Scientist: The target is a bacterial winged helix-turn-helix transcriptional regulator, or possibly one domain of it: MSEWTFLTNHARVLMQLANQSQITARDLSSLIGITERSVRSIIADLEAEGYIEKLKEGRRVNYKIHTKLPFRHPTQKDHSIEKLLKALGCKPAK

The starting binder is a nanobody: DVQLQASGGGSVQAGGSLRLSCVASQNLDRFRTLGWYRQVPGSQRERVALIVYDHLIYAGSVEGRFTISRDNAKNSIYLQMNNLKPEDSAVYYCRARDNIDYWGQGTQVTVSS

This is the structural model for those sequences.
Amino acid sequence: MSEWTFLTNHARVLMQLANQSQITARDLSSLIGITERSVRSIIADLEAEGYIEKLKEGRRVNYKIHTKLPFRHPTQKDHSIEKLLKALGCKPAK
Amino acid sequence: DVQLQASGGGSVQAGGSLRLSCVASQNLDRFRTLGWYRQVPGSQRERVALIVYDHLIYAGSVEGRFTISRDNAKNSIYLQMNNLKPEDSAVYYCRARDNIDYWGQGTQVTVSS
Repeated sequence: MSEWTFLTNHARVLMQLANQSQITARDLSSLIGITERSVRSIIADLEAEGYIEKLKEGRRVNYKIHTKLPFRHPTQKDHSIEKLLKALGCKPAK
Repeated sequence: DVQLQASGGGSVQAGGSLRLSCVASQNLDRFRTLGWYRQVPGSQRERVALIVYDHLIYAGSVEGRFTISRDNAKNSIYLQMNNLKPEDSAVYYCRARDNIDYWGQGTQVTVSS
């Protein structure tokens, strides 16, 4: 028996950052059910591709999402990640 | 198999302009992401500007002053830097990415007030 879900952990991290722009890696780890190391690796991937930007606000990190960027896979490259976020009820800060 | 050659750095007074160039040994269409980063000694390399397919992204500190562009015929990526400030002083690195990152050797920009 195989068990699968529709979304990758990269998508789950992106959605959580869109919903809580100041969420910690610790909280993400608990919510998604992966290690903090995996969360930090995913955040690094998202930054490297330009999907998120870390912004410092005092002692807290605030994440900006570049929602107009397209999906990475060629089959969806004509659609922005904003469509994913809106479809799942995420409301990223500007 | 991919080589990036950065150039165009130099010394300039605050308010001045510089244009950085980065020549790739491969056609730029190979890469999903092209960009410029900068680094001062003792700090991590920071993103300055990206091209992701046909979308442009700028760091807030340079938006309105810097323009990233590409010329596929010359396999070149450019960074036009206007209204330079002393805090823009850094080594600037170009980047090209498909599934792994390729980096240029860096070019020094020094802005004096």

Where do they meet?

Colleague: On the target's helical residues Glu47 to Glu49, the adjoining Gly50, the strand residues Ile52 and Glu53, and a loop running from His66 to Lys77. The nanobody approaches with its CDRs and some framework, and its numbering is sequential, with no antibody scheme. Every structure and outcome here is computed, and none has been measured.

Scientist: What happens with Tyr53→Leu in CDR2, Ala59→His in CDR2 and Arg97→Phe in CDR3 together?

Colleague: The mutant ranks higher and becomes the running best. Leu53 still lies against target Pro70 but lacks the tyrosine's hydrogen bond to the Arg72 backbone. His59, like the alanine, only grazes target Glu53, and Phe97 gives up a salt bridge with target Glu49. Meanwhile, binder Arg32 and Tyr37 gain hydrogen bonds to the target backbone. No single mutation can take the credit.

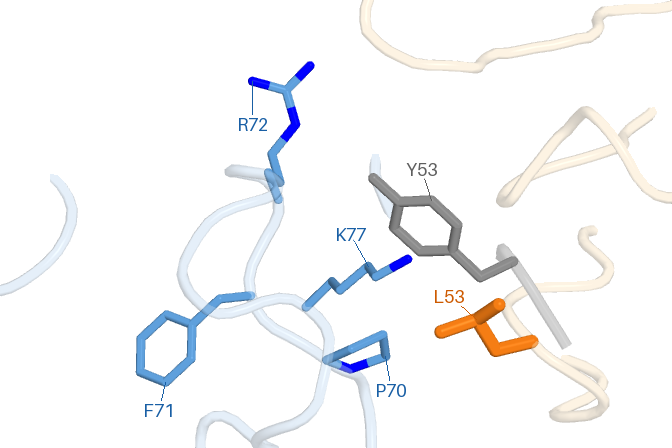
Tyr53→Leu near target Pro70, Phe71 and Arg72, with the old side chain gray, the new one orange and target residues blue, as in all the close-ups. In every panel, a dashed line is a polar contact in that particular model; only those that persist from model to model count as bonds in the text.

Scientist: And Arg32→Trp, in CDR1?

Colleague: It ranks lower than the running best. The arginine donates a hydrogen bond to the backbone of target Phe71, whereas the tryptophan only brushes Arg72, His73 and Lys77. In this setting, it seems to sacrifice a polar contact for little packing.

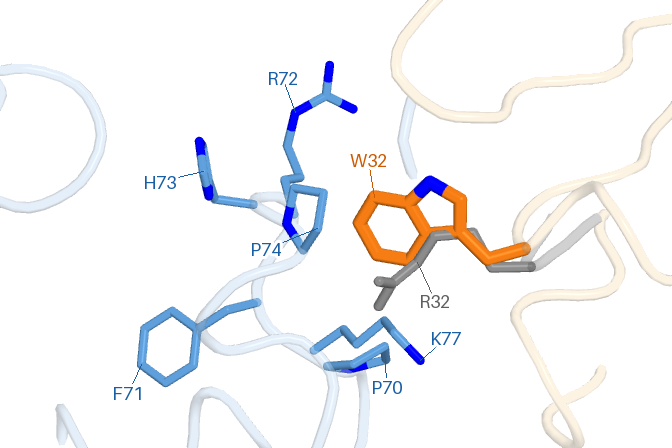
Arg32→Trp beside the target loop from Pro70 to Lys77.

Scientist: What does Ile57→Arg do in CDR2?

Colleague: The modelled interface deteriorates sharply. Isoleucine rests against target His66 and Leu69, but the arginine mutant has no reliable placement. A long, charged side chain may fit poorly there.

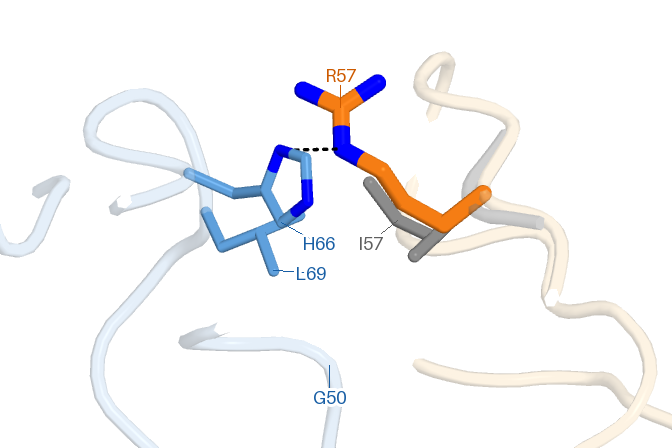
Ile57→Arg with target Gly50, His66 and Leu69.

Scientist: How about Ile57→Asn?

Colleague: The predicted effect is positive, so Asn57 is carried forward. It loses the packing against target His66, keeps that against Leu69 and adds a hydrogen bond to the Gly50 backbone. A compact amide appears to suit a spot where exposed backbone adjoins a hydrophobic side chain.

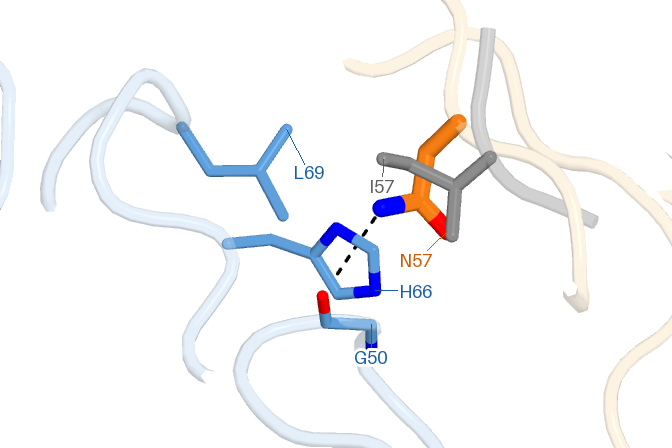
Ile57→Asn among target Gly50, His66 and Leu69.

Scientist: What about Leu50→Phe, also in CDR2?

Colleague: That mutant ranks far lower. The leucine leans on target Glu49, and with phenylalanine the binding mode becomes uncertain. The rigid ring may be too bulky for the space.

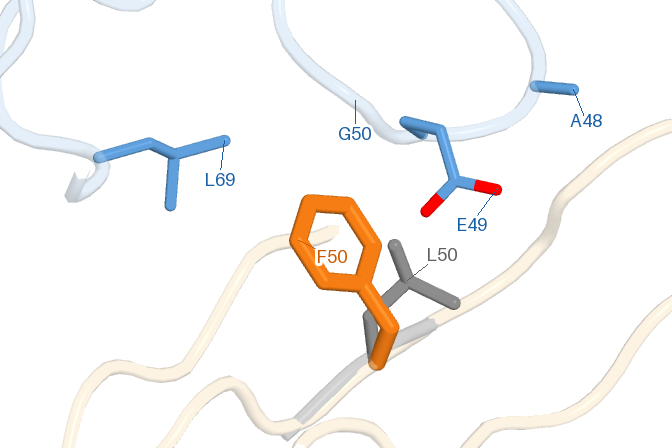
Leu50→Phe, laid onto the earlier design's pose, near target Ala48, Glu49 and Gly50.

Scientist: Suppose Arg32→Ile, His55→Asn in CDR2 and Asn57→Lys come together?

Colleague: The predicted effect is strongly negative, with no dependable pose. In the running best, Arg32 hydrogen-bonds to target Tyr51 and the backbone from Pro70 to Arg72, His55 sits against Pro70, and Asn57 bonds to Gly50. Isoleucine cannot make the arginine's bonds, but the blame could lie with any of these mutations.

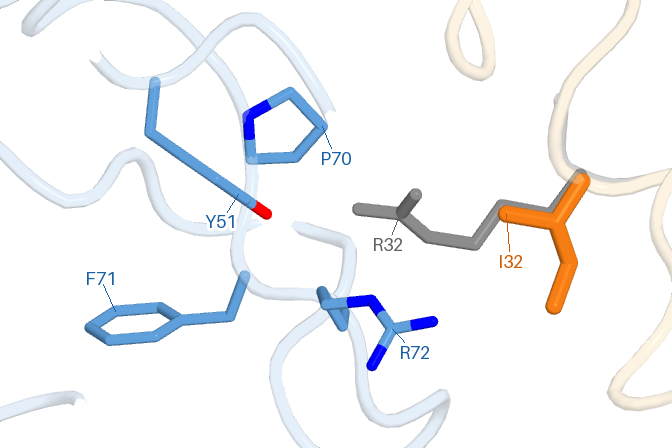
Arg32→Ile, superimposed on the earlier design's pose, with target Tyr51, Pro70, Phe71 and Arg72.

Scientist: How does Leu50→Ser fare?

Colleague: It ranks much lower, and the complex cannot be placed with confidence. Serine is probably too short and polar to replace the leucine's packing against target Glu49. Taken with phenylalanine, that suggests a narrow size preference.

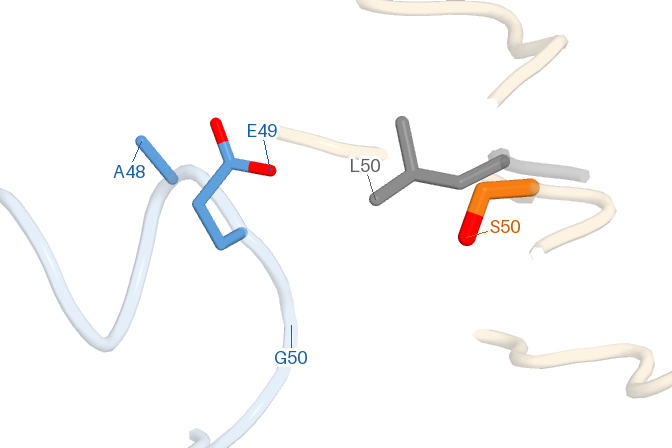
Leu50→Ser next to target Ala48, Glu49 and Gly50.

Scientist: And the combination of Arg32→Gln, Asn57→Met and His59→Tyr?

Colleague: The modelled interface deteriorates badly, leaving no trustworthy pose. The mutations replace the arginine that bonds to the target loop, the amide that bonds to target Gly50, and a histidine now resting on target Glu53. Their separate effects are unknown.

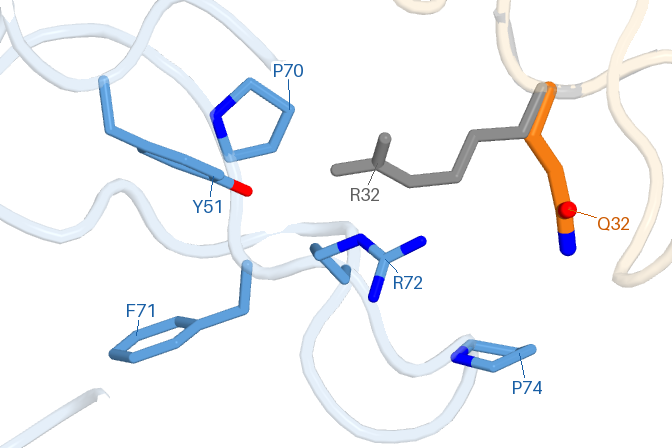
Arg32→Gln, overlaid on the earlier design's pose, near target Tyr51, Pro70, Phe71 and Arg72.

Scientist: What comes of Val52→Met in CDR2?

Colleague: A large negative predicted effect. Valine nestles against target Leu69 and Pro70, while the methionine mutant finds no convincing position. Both residues are hydrophobic, so the short, branched shape probably matters.

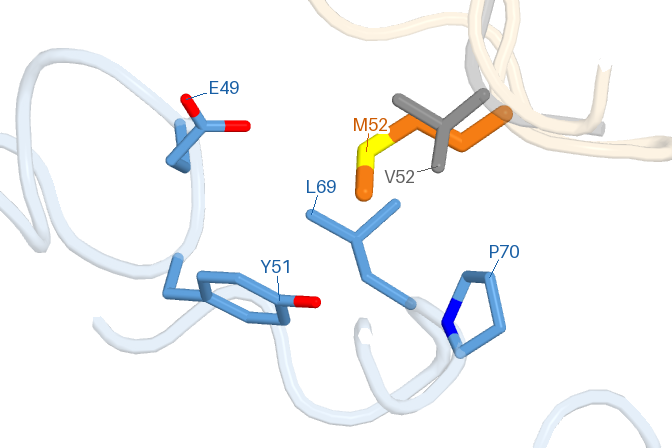
Val52→Met with target Glu49, Tyr51, Leu69 and Pro70.

Scientist: What about Tyr58→Arg, further along CDR2?

Colleague: It ranks far below the running best, with an unresolved pose. The tyrosine makes only glancing contact with target Glu53 and His66, so the contacts don't explain a loss this large.

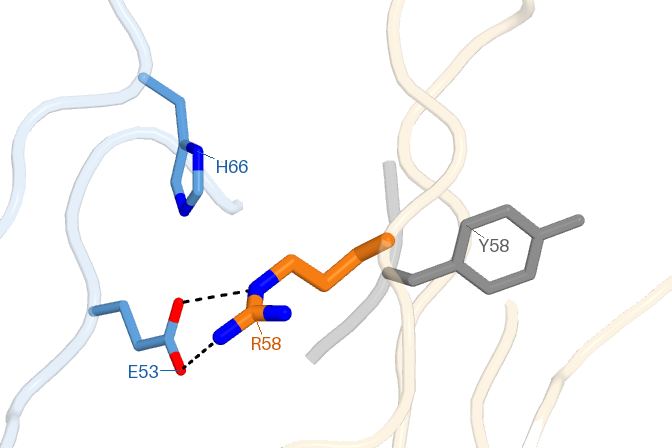
Tyr58→Arg near target Glu53 and His66.

Scientist: And Leu53→Trp?

Colleague: The modelled interface improves, and Trp53 joins the running best. Leucine packs only against target Pro70. Tryptophan also reaches Pro74 and Lys77 and hydrogen-bonds to the Phe71 backbone, and broad aromatic rings often pair well with prolines. Binder Arg32 loses its hydrogen bonds to target Tyr51, Pro70 and Phe71, so the tryptophan seems to take over the hold on this loop.

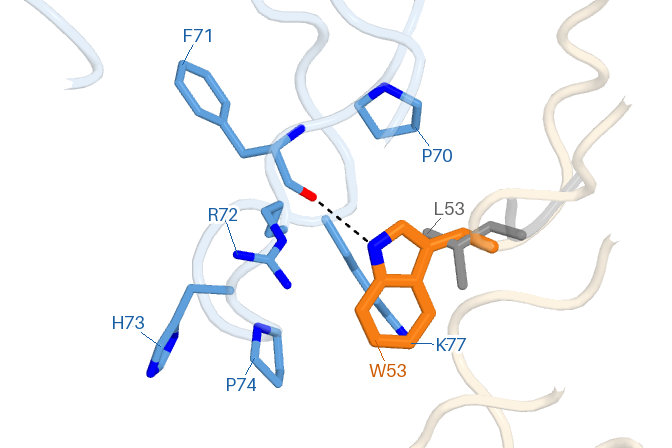
Leu53→Trp against target Pro70, Phe71, Pro74 and Lys77.

Scientist: What if Arg32→Lys and Asn57→Asp are combined with Arg95→Lys in CDR3?

Colleague: The mutant ranks much lower, conservative as those mutations look. Lys32 packs against target Pro74, and Lys95 preserves the arginine's salt bridge with target Glu49. Asp57 hydrogen-bonds to target His66 in place of the Gly50 backbone, and binder Asp101 ends up near the like charge of Glu49. Either of those changes could hurt, but no mutation is isolated.

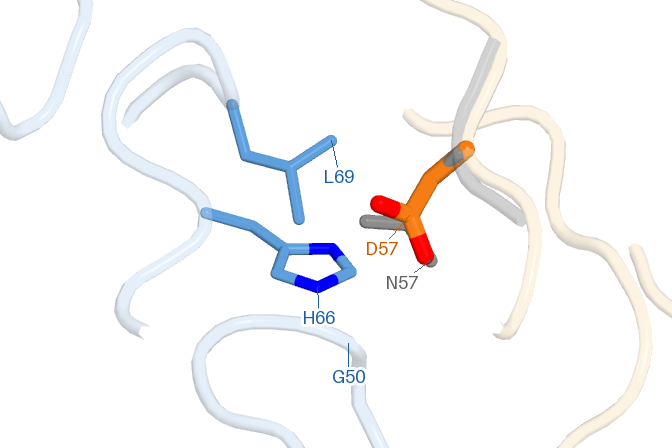
Asn57→Asp with target Gly50, His66 and Leu69.

Scientist: How does Tyr58→Leu compare?

Colleague: The predicted effect is negative. Leucine skims target Glu53 and His66 just as tyrosine does, and binder Trp53 even gains a hydrogen bond to the target's Arg72 backbone. The contacts give no explanation, though the tyrosine might support the nanobody's own structure.

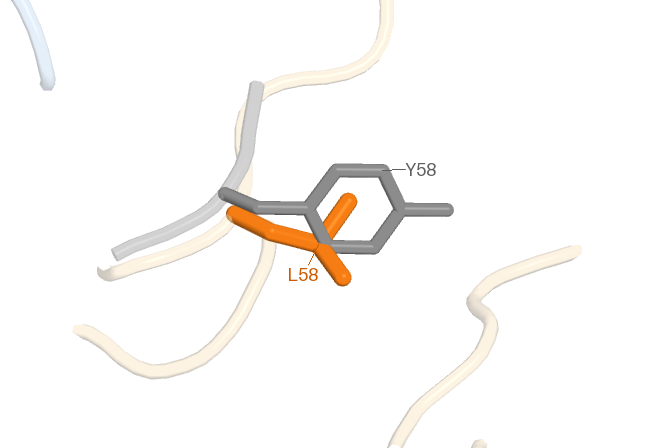
Tyr58→Leu, with no target residue close enough to be drawn.

Scientist: What does Arg95→Glu do?

Colleague: The modelled interface deteriorates severely, and no credible pose remains. Arg95 forms a salt bridge with target Glu49, despite lying near the positive Arg72. Reversing its charge would presumably turn that attraction to Glu49 into repulsion.

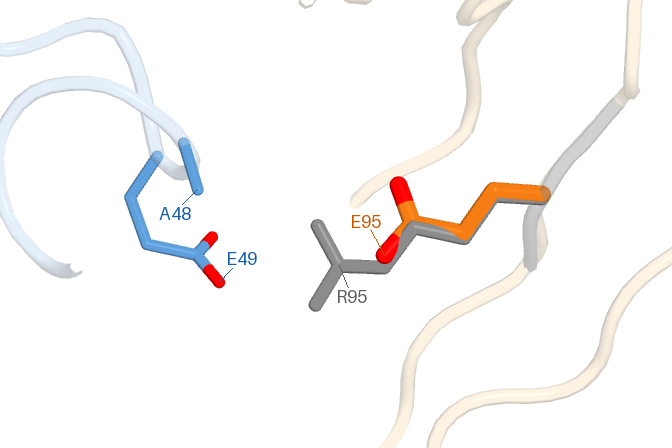
Arg95→Glu, laid onto the earlier design's pose, beside target Ala48 and Glu49.

Scientist: And Arg32→Asp, Leu50→Phe and Tyr58→Gly together?

Colleague: They rank far lower, without a reliable pose. Arg32 and Tyr58 have only light contacts in the running best, while Leu50 packs against target Glu49. Phe50 alone was very damaging earlier and might suffice here, so we learn little about the other mutations.

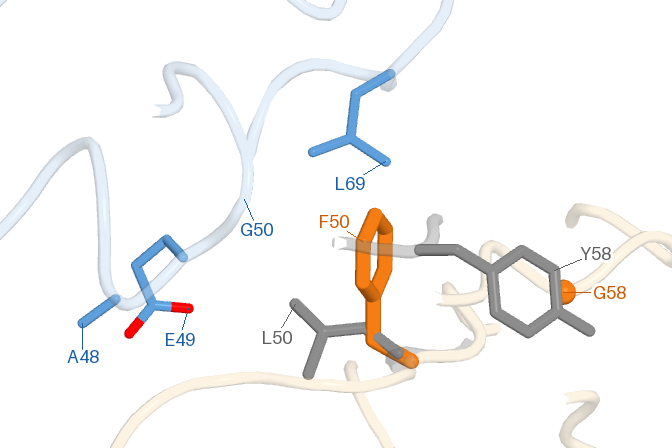
Leu50→Phe and Tyr58→Gly, superimposed on the earlier design's pose, with target Ala48, Glu49, Gly50 and Leu69.

Scientist: What happens with Asn57→Tyr?

Colleague: The predicted effect is strongly negative, and the placement is uncertain. Asparagine tucks against target Gly50 and Leu69 while bonding to the Gly50 backbone. Tyrosine, like arginine before it, is probably too large for that niche.

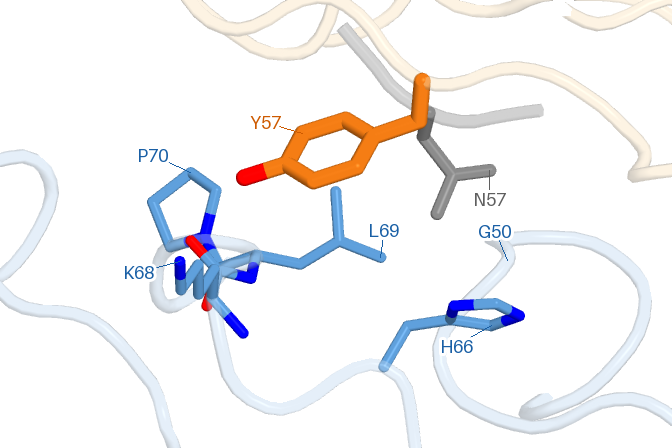
Asn57→Tyr near target Gly50, His66, Lys68 and Leu69.

Scientist: And Asn57→Gly?

Colleague: That ranks far lower too. Glycine loses the bond to target Gly50 and scarcely reaches Leu69. Binder Val52 also leaves Leu69, and framework Arg47 trades its salt bridge with target Glu53 and its bond to Glu47 for hydrogen bonds to Gly50 and His66. A side chain at binder position 57 seems to keep the neighbouring contacts in register.

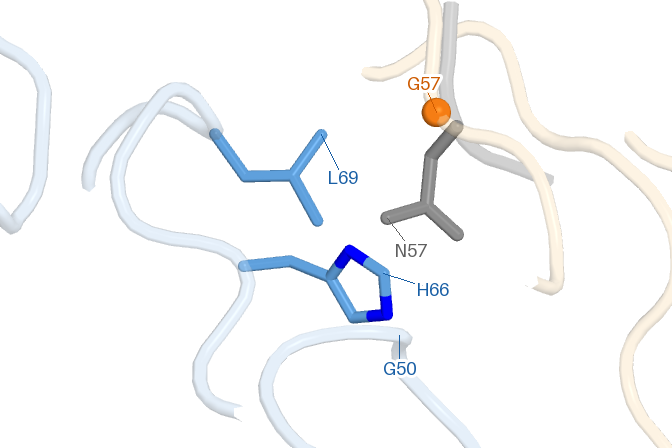
Asn57→Gly with target Gly50, His66 and Leu69.

Scientist: What about Leu50→Val?

Colleague: The modelled interface deteriorates, though less than with serine or phenylalanine. The shorter valine only grazes target Ala48 and Glu49. Binder Thr33 picks up contact with Glu49, but Asn57 loses its hold on target Gly50. Leucine's length apparently fits best among these residues.

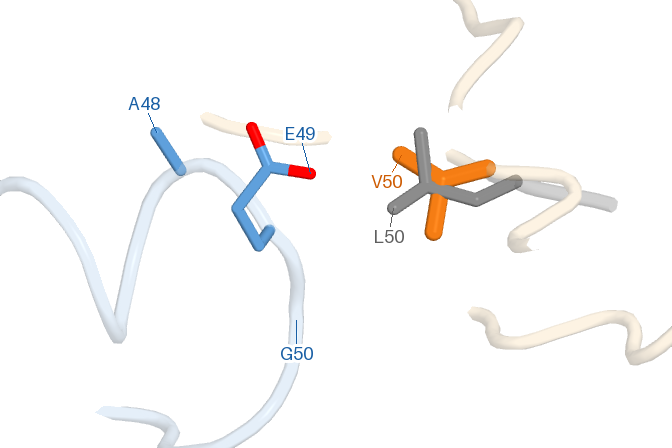
Leu50→Val beside target Ala48, Glu49 and Gly50.

Scientist: And Arg32→Trp on the present running best?

Colleague: This time it ranks higher and is kept. The arginine only brushes target Arg72, His73 and Pro74, whereas tryptophan packs against them, and binder Trp53 gains a hydrogen bond to the Arg72 backbone. Earlier, this mutation cost a hydrogen bond to target Phe71. Arg32 lost that bond when Trp53 arrived, which plausibly explains the reversal.

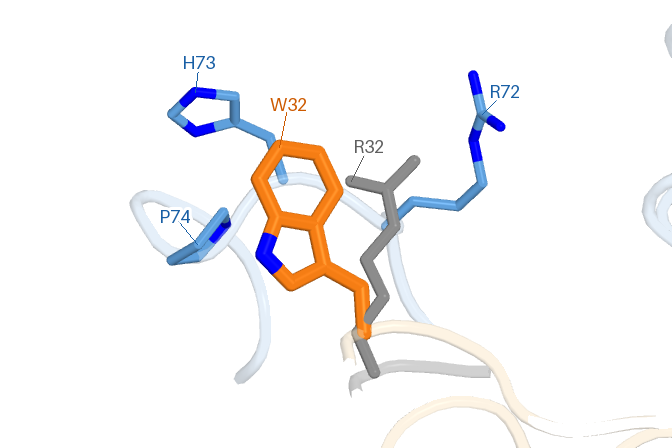
Arg32→Trp against target Arg72, His73 and Pro74.

Scientist: Which design is best overall?

Colleague: That last mutant, carrying Arg32→Trp, Tyr53→Trp, Ile57→Asn, Ala59→His and Arg97→Phe. It ranks far higher than the start and its predicted interface is confident, though real binding is untested. Its sequence is: DVQLQASGGGSVQAGGSLRLSCVASQNLDRFWTLGWYRQVPGSQRERVALIVWDHLNYHGSVEGRFTISRDNAKNSIYLQMNNLKPEDSAVYYCRAFDNIDYWGQGTQVTVSS

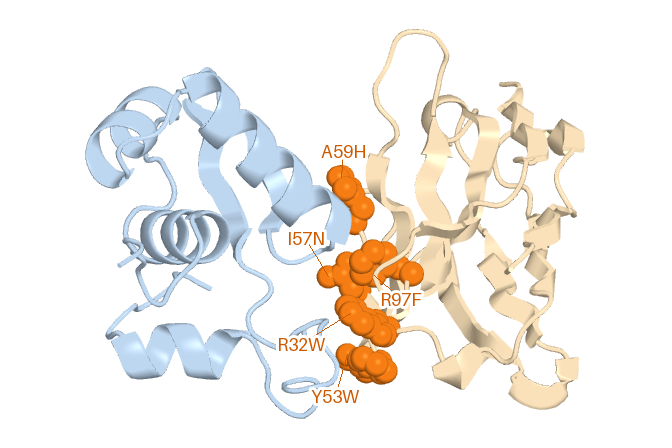
The whole final complex, with the target pale blue, the binder pale orange and side chains that differ from the start as orange spheres.

Scientist: So what does this target want from a binder?

Colleague: The predictions favor aromatic cover for the target loop from Pro70 to Lys77. Binder Trp53 supplies packing and backbone hydrogen bonds, and Trp32 helps in a design that already has it. His55 and Phe97 also lie against this loop, though neither was tested alone.

Around target Glu49, Gly50 and Leu69, they favor a close fit: leucine at binder position 50, valine at 52, and at 57 a small amide that can bond to backbone. The acidic residues are met by positive partners, with binder Arg95 at target Glu49 and binder Arg47 at target Glu53. Framework Tyr37 and Arg47 also bond to the backbone at the end of the target helix.

The predictions disfavor bulkier side chains at binder positions 50, 52 and 57, shrinking 50 or 57 too far, and a negative charge at 95. They also favor keeping Tyr58, however little it touches the target.